# Designing an antibody Fv against a Bacteroidota thioredoxin

The binder covers a mixed surface on this thioredoxin from Bacteroidota: strands bearing hydrophobic side chains, neighbouring helices, and loops rich in glutamate.

Target sequence: MQNVFSYADFSQKMEGHDRVALLIHNPENEFSRCAFRSITEALHLSQTISVFIADVSQVRDIHSVYRIENEPSLLLFVKGELVNVVEGCHESDYFKAMMDHGLSGKN

Starting design: VH: EVQLVESGGGLVQPGGSLRLSCAASGFSISSSSSHWVRQAPGKGLEWVASISGSGSRTYYADSVKGRFTISADTSKNTAYLQMNSLRAEDTAVYYCARYRGGGITRAFAYWGQGTLVTVSS VL: DIQMTQSPSSLSASVGDRVTITCRASQSIFNFLAWYQQKPGKAPKLLIYSASNLQSGVPSRFSGSRSGTDFTLTISSLQPEDFATYYCQQNLGAPYTFGQGTKVEIK

Modelled complex:
Amino acid sequence: MQNVFSYADFSQKMEGHDRVALLIHNPENEFSRCAFRSITEALHLSQTISVFIADVSQVRDIHSVYRIENEPSLLLFVKGELVNVVEGCHESDYFKAMMDHGLSGKN
Amino acid sequence: EVQLVESGGGLVQPGGSLRLSCAASGFSISSSSSHWVRQAPGKGLEWVASISGSGSRTYYADSVKGRFTISADTSKNTAYLQMNSLRAEDTAVYYCARYRGGGITRAFAYWGQGTLVTVSS
Amino acid sequence: DIQMTQSPSSLSASVGDRVTITCRASQSIFNFLAWYQQKPGKAPKLLIYSASNLQSGVPSRFSGSRSGTDFTLTISSLQPEDFATYYCQQNLGAPYTFGQGTKVEIK
């Protein structure tokens, strides 16, 4: 997962990618660490999407743009537009399925 | 099976207090936000308050800020709404609501049955 | 705060009619828009999530669409059980504002 350091940084890095995910991560939160590990594992099983990470200890200007209320949150984008938010920790195969299929707008 | 059950409604005089409870089963309330939505008799739906799954963030409608407090007790899997300084315009059915675990759309897929709060002299 | 302007406030229709209800957001909410149905004495029921996705168990005569900040709920052929009040709601973030509601009545 590639780090982003601001909303402007994320916006620039998202350009040129058709499908993007952004993990809002709090390293001090058990559920966020759980999600980080599960998403990392899911990425080893899939290469269909670019995943970025925002550490909330360093980056806070993203929260107001996308109304982030919980950490962890995995934000899913298609052509630069937010289409889904996945909150909490889940198994790696659930995250893989959401990254592969949730970008189509289906449950 | 996911289930939400509100309790604690009743008749109270203006200036009084009530505490509403939303007991959840079939999932952990720490997995996503808990919400309160109210509906005055013959009126539309009004979102009132929410608390994040961790309990670290709380949000309130302007109409209730400073008077209502949302909280959660994960050991009891229950969210609460403490209502102080009640006014006649707070008379409503109060629903607890939440979206599915996994947070796919934040659409409220789960609602309780509602509990009636009547504020009258 | 994001205002949700819903119209009409009420309408009269016959069984079999096509019914359209609209909702406008005061700013971008992406596709974070839900539609609910409510019958007297009952809690609201989720019909549509993410602007256009049908909730499980909801009949296919219900559909949702988005154009920018304008959202539409359509009932393709009104049935007797569809006489109810309908609400839109933005669920991008707090405050999770609802539209004013649309009462659909028998003609």

All structures and binding outcomes here come from computational prediction, not measurement. Numbering runs sequentially along each chain. Binder residues are marked VH or VL, and unmarked residues belong to the target. Each variant is built on and compared with the incumbent, the best design so far.

## CDR-H2 and the light-chain loops

What do VH Gly53→Ser, VL Phe30→Arg and VL Ala94→Gly do together?

Prediction: Computed binding drops sharply. Originally, VL Phe30 rests against Tyr66, Glu81 and Leu82, while backbone hydrogen bonds join VH Gly53 to Asn70 and VL Ala94 to Arg67 and Glu69. The variant has no reliable placement, so its contacts are unknown, though losing an aromatic ring may matter.

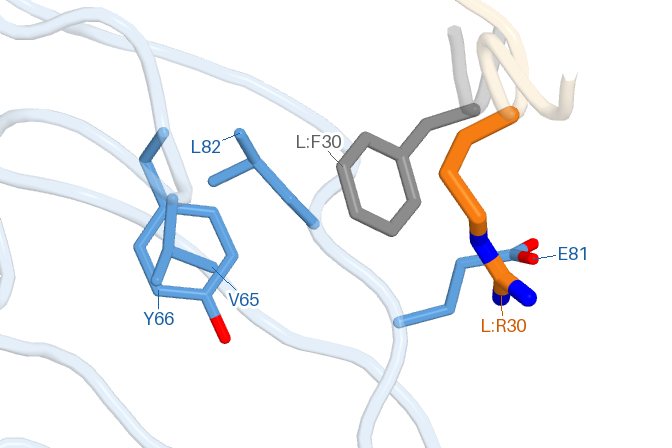
VL Phe30→Arg is overlaid on the earlier pose near Tyr66, Glu81 and Leu82, with the old side chain gray, the new one orange and target residues blue. These views use one predicted model apiece and draw its polar contacts as dashes; the text follows the consensus of the predictions, so the two can differ.

How about VH Ser32→Pro with VH Arg57→Trp?

Prediction: This variant greatly underperforms in silico. VH Ser32 only grazes Glu87, but VH Arg57 forms a salt bridge with Glu71 that tryptophan cannot make. Proline may also strain CDR-H1. No convincing pose emerges to test either idea.

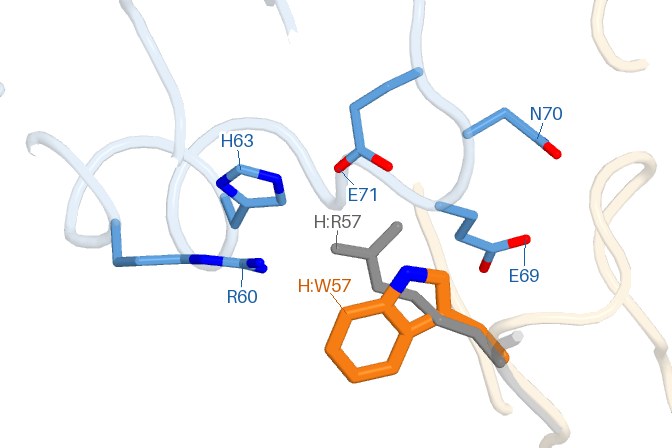
VH Arg57→Trp is overlaid on the earlier pose near Glu69, Asn70 and Glu71.

What follows from VH Tyr59→Asn and VH Gly102→Pro?

Prediction: Computed binding stays about level, and the starting design remains the incumbent. VH Asn59 gives up most of the tyrosine's packing on Glu69. In CDR-H3, VH Pro102 settles against His90, which glycine only brushed, and VH Ser52 gains a hydrogen bond to Asn70. Gains and losses may cancel.

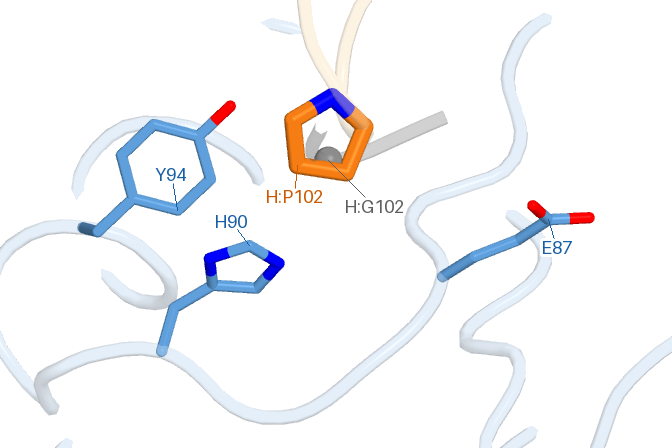
VH Gly102→Pro is shown with Glu87, His90 and Tyr94.

What happens with VL Leu92→Tyr and VL Gly93→Ser in CDR-L3?

Prediction: The variant is predicted to bind more weakly. VL Leu92 lies against Arg67, and VL Gly93 skims Arg67 and Glu69. Larger residues might crowd this loop, but the variant's pose is too uncertain to tell.

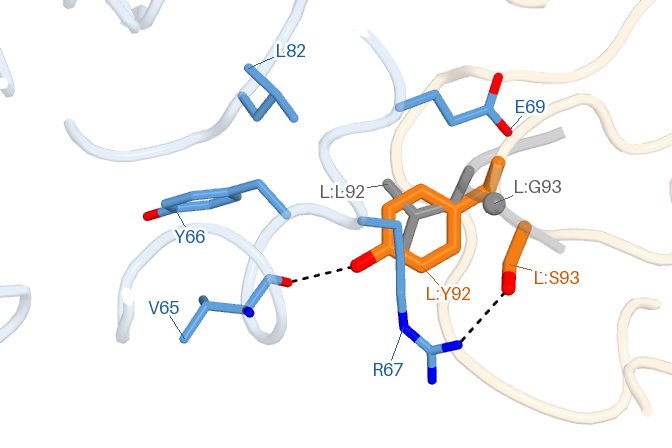
VL Leu92→Tyr and VL Gly93→Ser are shown near Tyr66, Arg67 and Glu69.

And VH Arg57→Leu with VL Gly93→Pro?

Prediction: Computed binding falls steeply. Leucine cannot keep the salt bridge to Glu71, and proline restricts a flexible backbone beside Arg67 and Glu69. Without a dependable pose, either could be responsible.

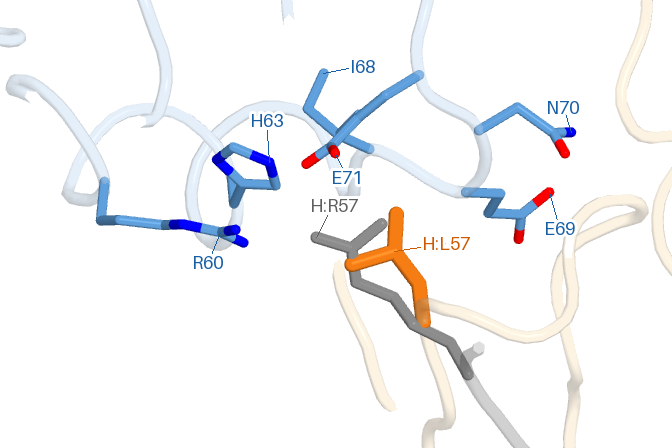
VH Arg57→Leu is shown near Glu69, Asn70 and Glu71.

## The Glu69 loop and the strand beside CDR-H3

What comes of VH Arg57→Asn, VH Gly102→Pro and VH Ile104→Val?

Prediction: The variant outperforms the incumbent in silico and replaces it. VH Asn57 trades the Glu71 salt bridge for hydrogen bonds to Asn70 and the Glu69 backbone, which VH Tyr59 now also bonds. VH Pro102 packs against His90 and makes a backbone hydrogen bond to Tyr94. VH Val104 keeps isoleucine's contacts with Met98 and Asn107, adding a backbone hydrogen bond to Asn84. Shorter side chains may allow a closer fit, though no change is tested alone.

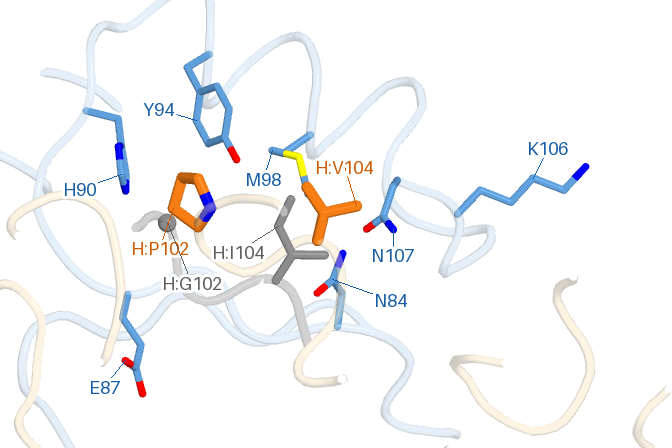
VH Ile104→Val and VH Gly102→Pro are shown with Asn84, His90, Tyr94 and Met98.

How do VL Phe30→Tyr and VL Tyr96→Leu fare?

Prediction: This pair is predicted to bind far more weakly. VL Tyr30 preserves the packing on Tyr66 and Leu82 and adds Glu81. VL Leu96, however, loses the tyrosine's hydrogen bond and packing with Glu69, and VH Asn57 releases that residue's backbone. The looser hold on Glu69 is the likelier cause.

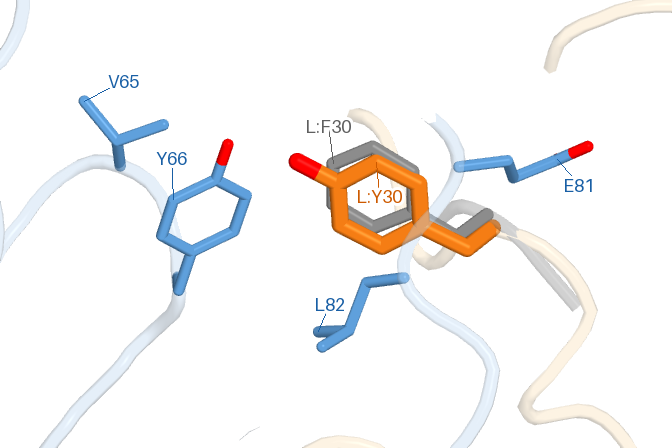
VL Phe30→Tyr is shown with Tyr66, Glu81 and Leu82.

What about VL Ala94→Met with VL Tyr96→Ile?

Prediction: Computed binding goes down. VL Met94 keeps alanine's backbone hydrogen bond to Glu69, adds one to Arg67 and packs against Glu69. VL Ile96 makes no lasting contact, and packing on Lys106 and Asn107 is lost elsewhere. Methionine apparently cannot make up for the missing tyrosine.

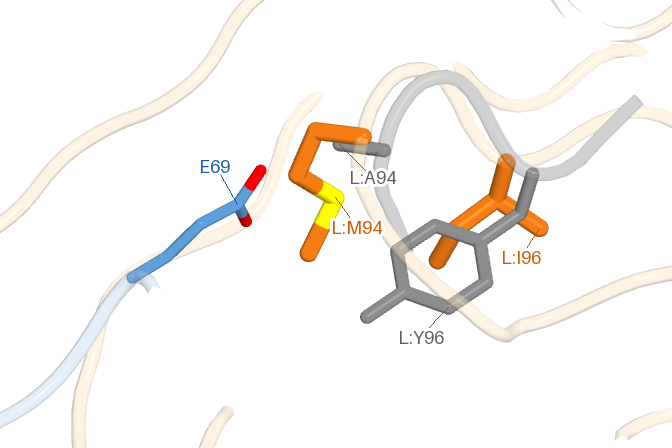
VL Ala94→Met and VL Tyr96→Ile are shown beside Glu69.

## The heavy-chain loops

What is the effect of VH Ser54→Tyr and VH Arg100→His?

Prediction: Computed binding goes up, making this the incumbent. Where serine touched Phe31, VH Tyr54 lies against Glu87 and Gly88. VH His100 largely gives up arginine's contact with Asn107, and VH Val104 shifts its packing from Asn107 to Asn84. The ring plausibly drives the gain, since glycine leaves room for a flat side chain.

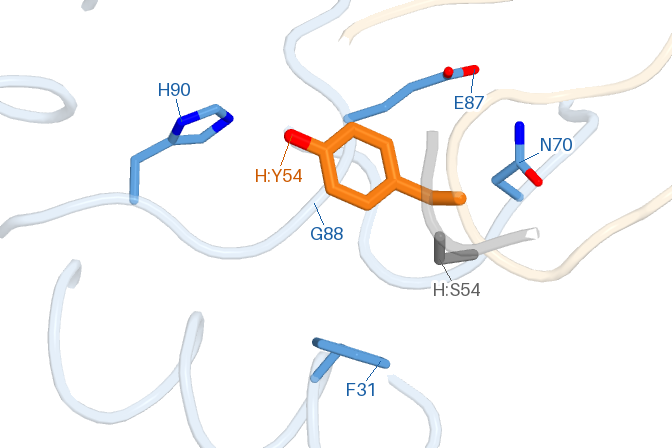
VH Ser54→Tyr is shown with Phe31, Glu87 and Gly88.

How does the design respond to VH Asn57→Asp, VH Thr105→Asp and VL Tyr96→Asn?

Prediction: It underperforms badly in silico. VH Asp57 loses the hydrogen bond to the Glu69 backbone, and VL Asn96 loses hold of Glu69 altogether. VH Asp105, like threonine, makes little contact. Aspartate lacks asparagine's hydrogen-bond donor and may be repelled by this acidic loop.

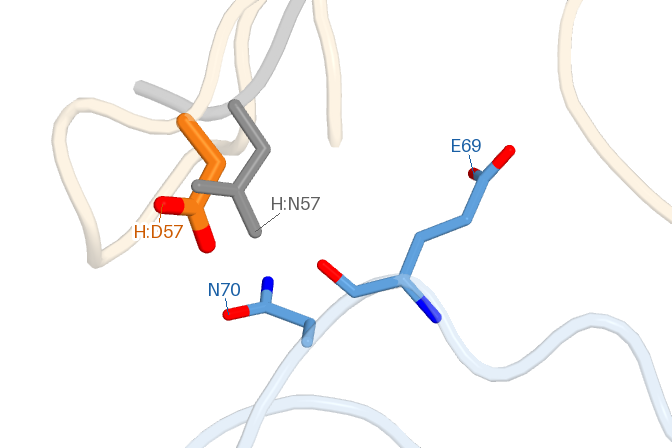
VH Asn57→Asp is shown with Glu69 and Asn70.

What if the changes are VH Asn57→Arg and VH Thr105→Leu?

Prediction: The variant is predicted to bind much more weakly. VH Arg57 keeps the bond to the Glu69 backbone but does not recover its Glu71 salt bridge. VH Leu105 gains a backbone hydrogen bond to Asn84, while VH Val104 stops packing there. These modest differences do not explain so large a drop.

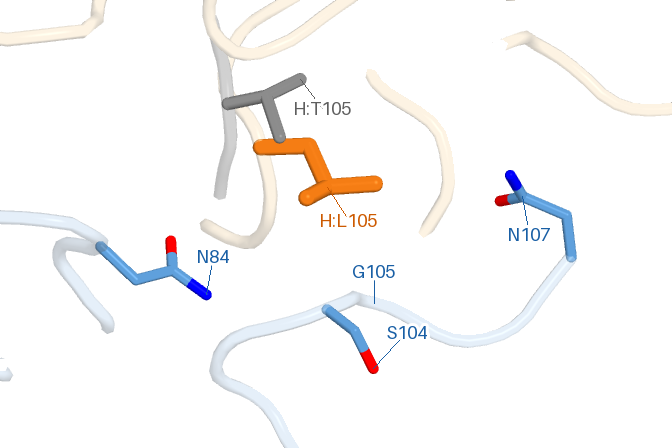
VH Thr105→Leu is shown with Asn84, Gly105 and Asn107.

Where do VH Pro102→Arg and VH Arg106→Lys lead?

Prediction: The variant is predicted to bind more tightly and becomes the incumbent. Proline was by now only grazing Tyr94, whereas VH Arg102 packs against His90 and Tyr94, hydrogen-bonds to His90 and forms a salt bridge with Glu91. VH Lys106 retains the Glu87 salt bridge. Arginine's reach and charge probably supply the gain, though the changes are not separated.

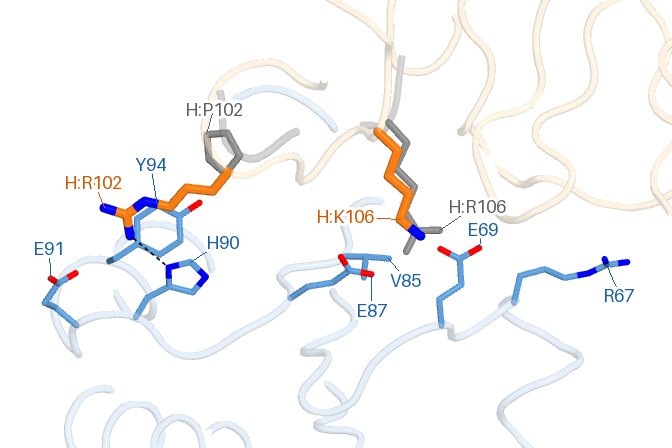
VH Pro102→Arg and VH Arg106→Lys are shown with Glu87, His90, Glu91 and Tyr94.

## The light-chain face

What results from VL Phe30→Met, VL Tyr49→Asp and VL Leu92→Tyr?

Prediction: Computed binding goes down steeply. VL Met30 and VL Tyr92 retain their predecessors' packing, and the tyrosine adds a hydrogen bond to the Val65 backbone. In the framework, VL Asp49 loses the ring's contact with Lys106, while VL Ser50 releases Gly105 and VH Arg102 loses its hydrogen bond to His90. A weaker grip on the target's tail may contribute.

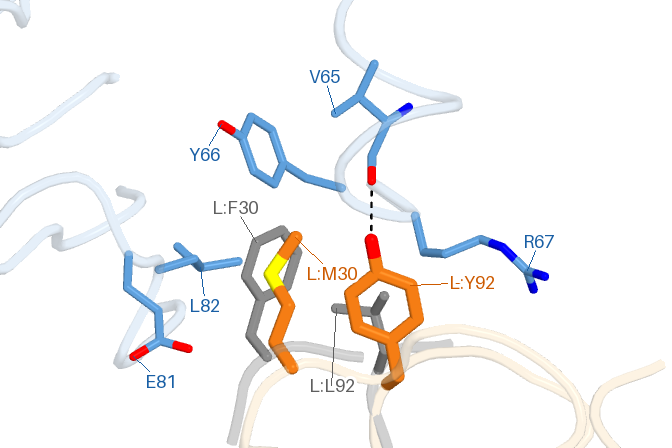
VL Phe30→Met and VL Leu92→Tyr are shown with Val65, Tyr66, Arg67 and Leu82.

How about VL Asn31→Asp with VL Ser50→Val?

Prediction: The pair underperforms by a wide margin in silico. VL Asn31 only brushes Leu82, but VL Ser50 hydrogen-bonds to the Gly105 backbone, and valine has no hydroxyl to offer. No trustworthy pose is found, so the cause remains uncertain.

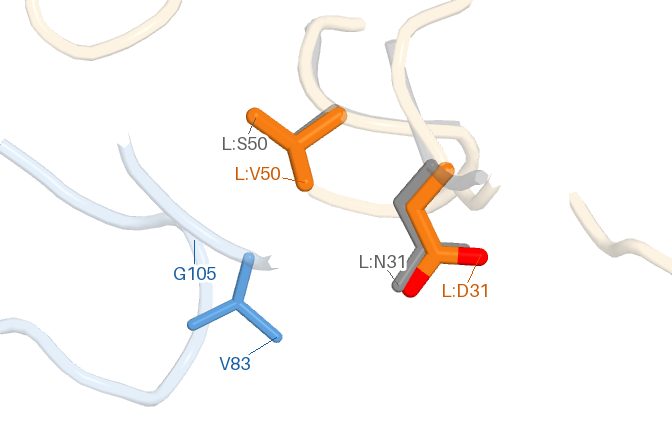
VL Ser50→Val and VL Asn31→Asp are overlaid on the earlier pose near Val83 and Gly105.

What do VL Phe30→Arg and VL Tyr96→Arg do?

Prediction: The variant is predicted to bind far more weakly. VL Arg30 forms a salt bridge with Glu81 and VL Arg96 with Glu69, but both rings' packing disappears. The pose shifts, taking VH Tyr54 off Glu87 and Gly88. Charge pairing seems a poor substitute for the original fit.

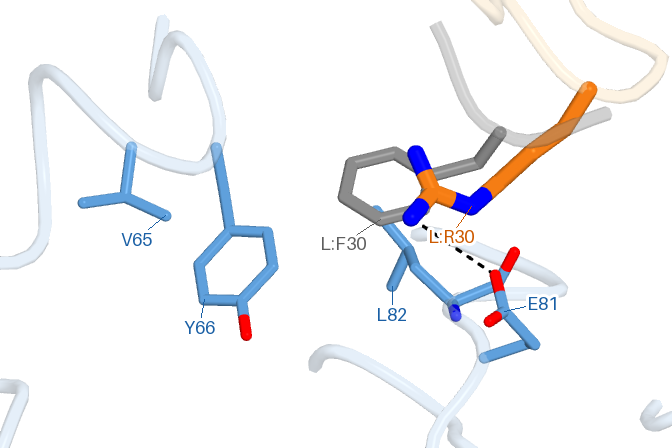
VL Phe30→Arg is shown with Tyr66, Glu81 and Leu82.

## What this target wants

The best design carries VH Ser54→Tyr, VH Arg57→Asn, VH Arg100→His, VH Gly102→Arg, VH Ile104→Val and VH Arg106→Lys, with VL unchanged. Its interface is confidently modelled, and it is predicted to bind far more tightly than the start.

Final design: VH: EVQLVESGGGLVQPGGSLRLSCAASGFSISSSSSHWVRQAPGKGLEWVASISGYGSNTYYADSVKGRFTISADTSKNTAYLQMNSLRAEDTAVYYCARYHGRGVTKAFAYWGQGTLVTVSS VL: DIQMTQSPSSLSASVGDRVTITCRASQSIFNFLAWYQQKPGKAPKLLIYSASNLQSGVPSRFSGSRSGTDFTLTISSLQPEDFATYYCQQNLGAPYTFGQGTKVEIK

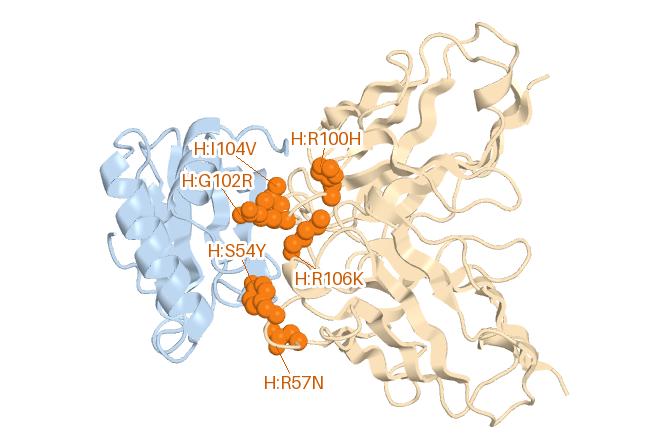
The final complex is shown with the target pale blue, the binder pale orange and side chains that differ from the start as orange spheres.

The predictions favor neutral hydrogen-bonding groups around Glu69 and Asn70, supplied by VH Asn57, VH Tyr59 and VL Tyr96. They favor a ring at VH 54 against Gly88, a compact hydrophobic residue at VH 104 against Asn84 to Val86 and Met98, and positive charges at VH 102 and VH 106 for Glu91 and Glu87.

On the light chain, they favor keeping VL Phe30, VL Phe32 and VL Leu92 over the patch formed by Tyr66 and Leu82, with VL Tyr49 and VL Ser50 holding the tail.

Because changes always come in groups, individual preferences remain inferences. Still, the predictions argue against replacing VL Tyr96, placing hydrophobic or acidic residues at VH 57, enlarging VL Gly93, or trading aromatic packing for salt bridges.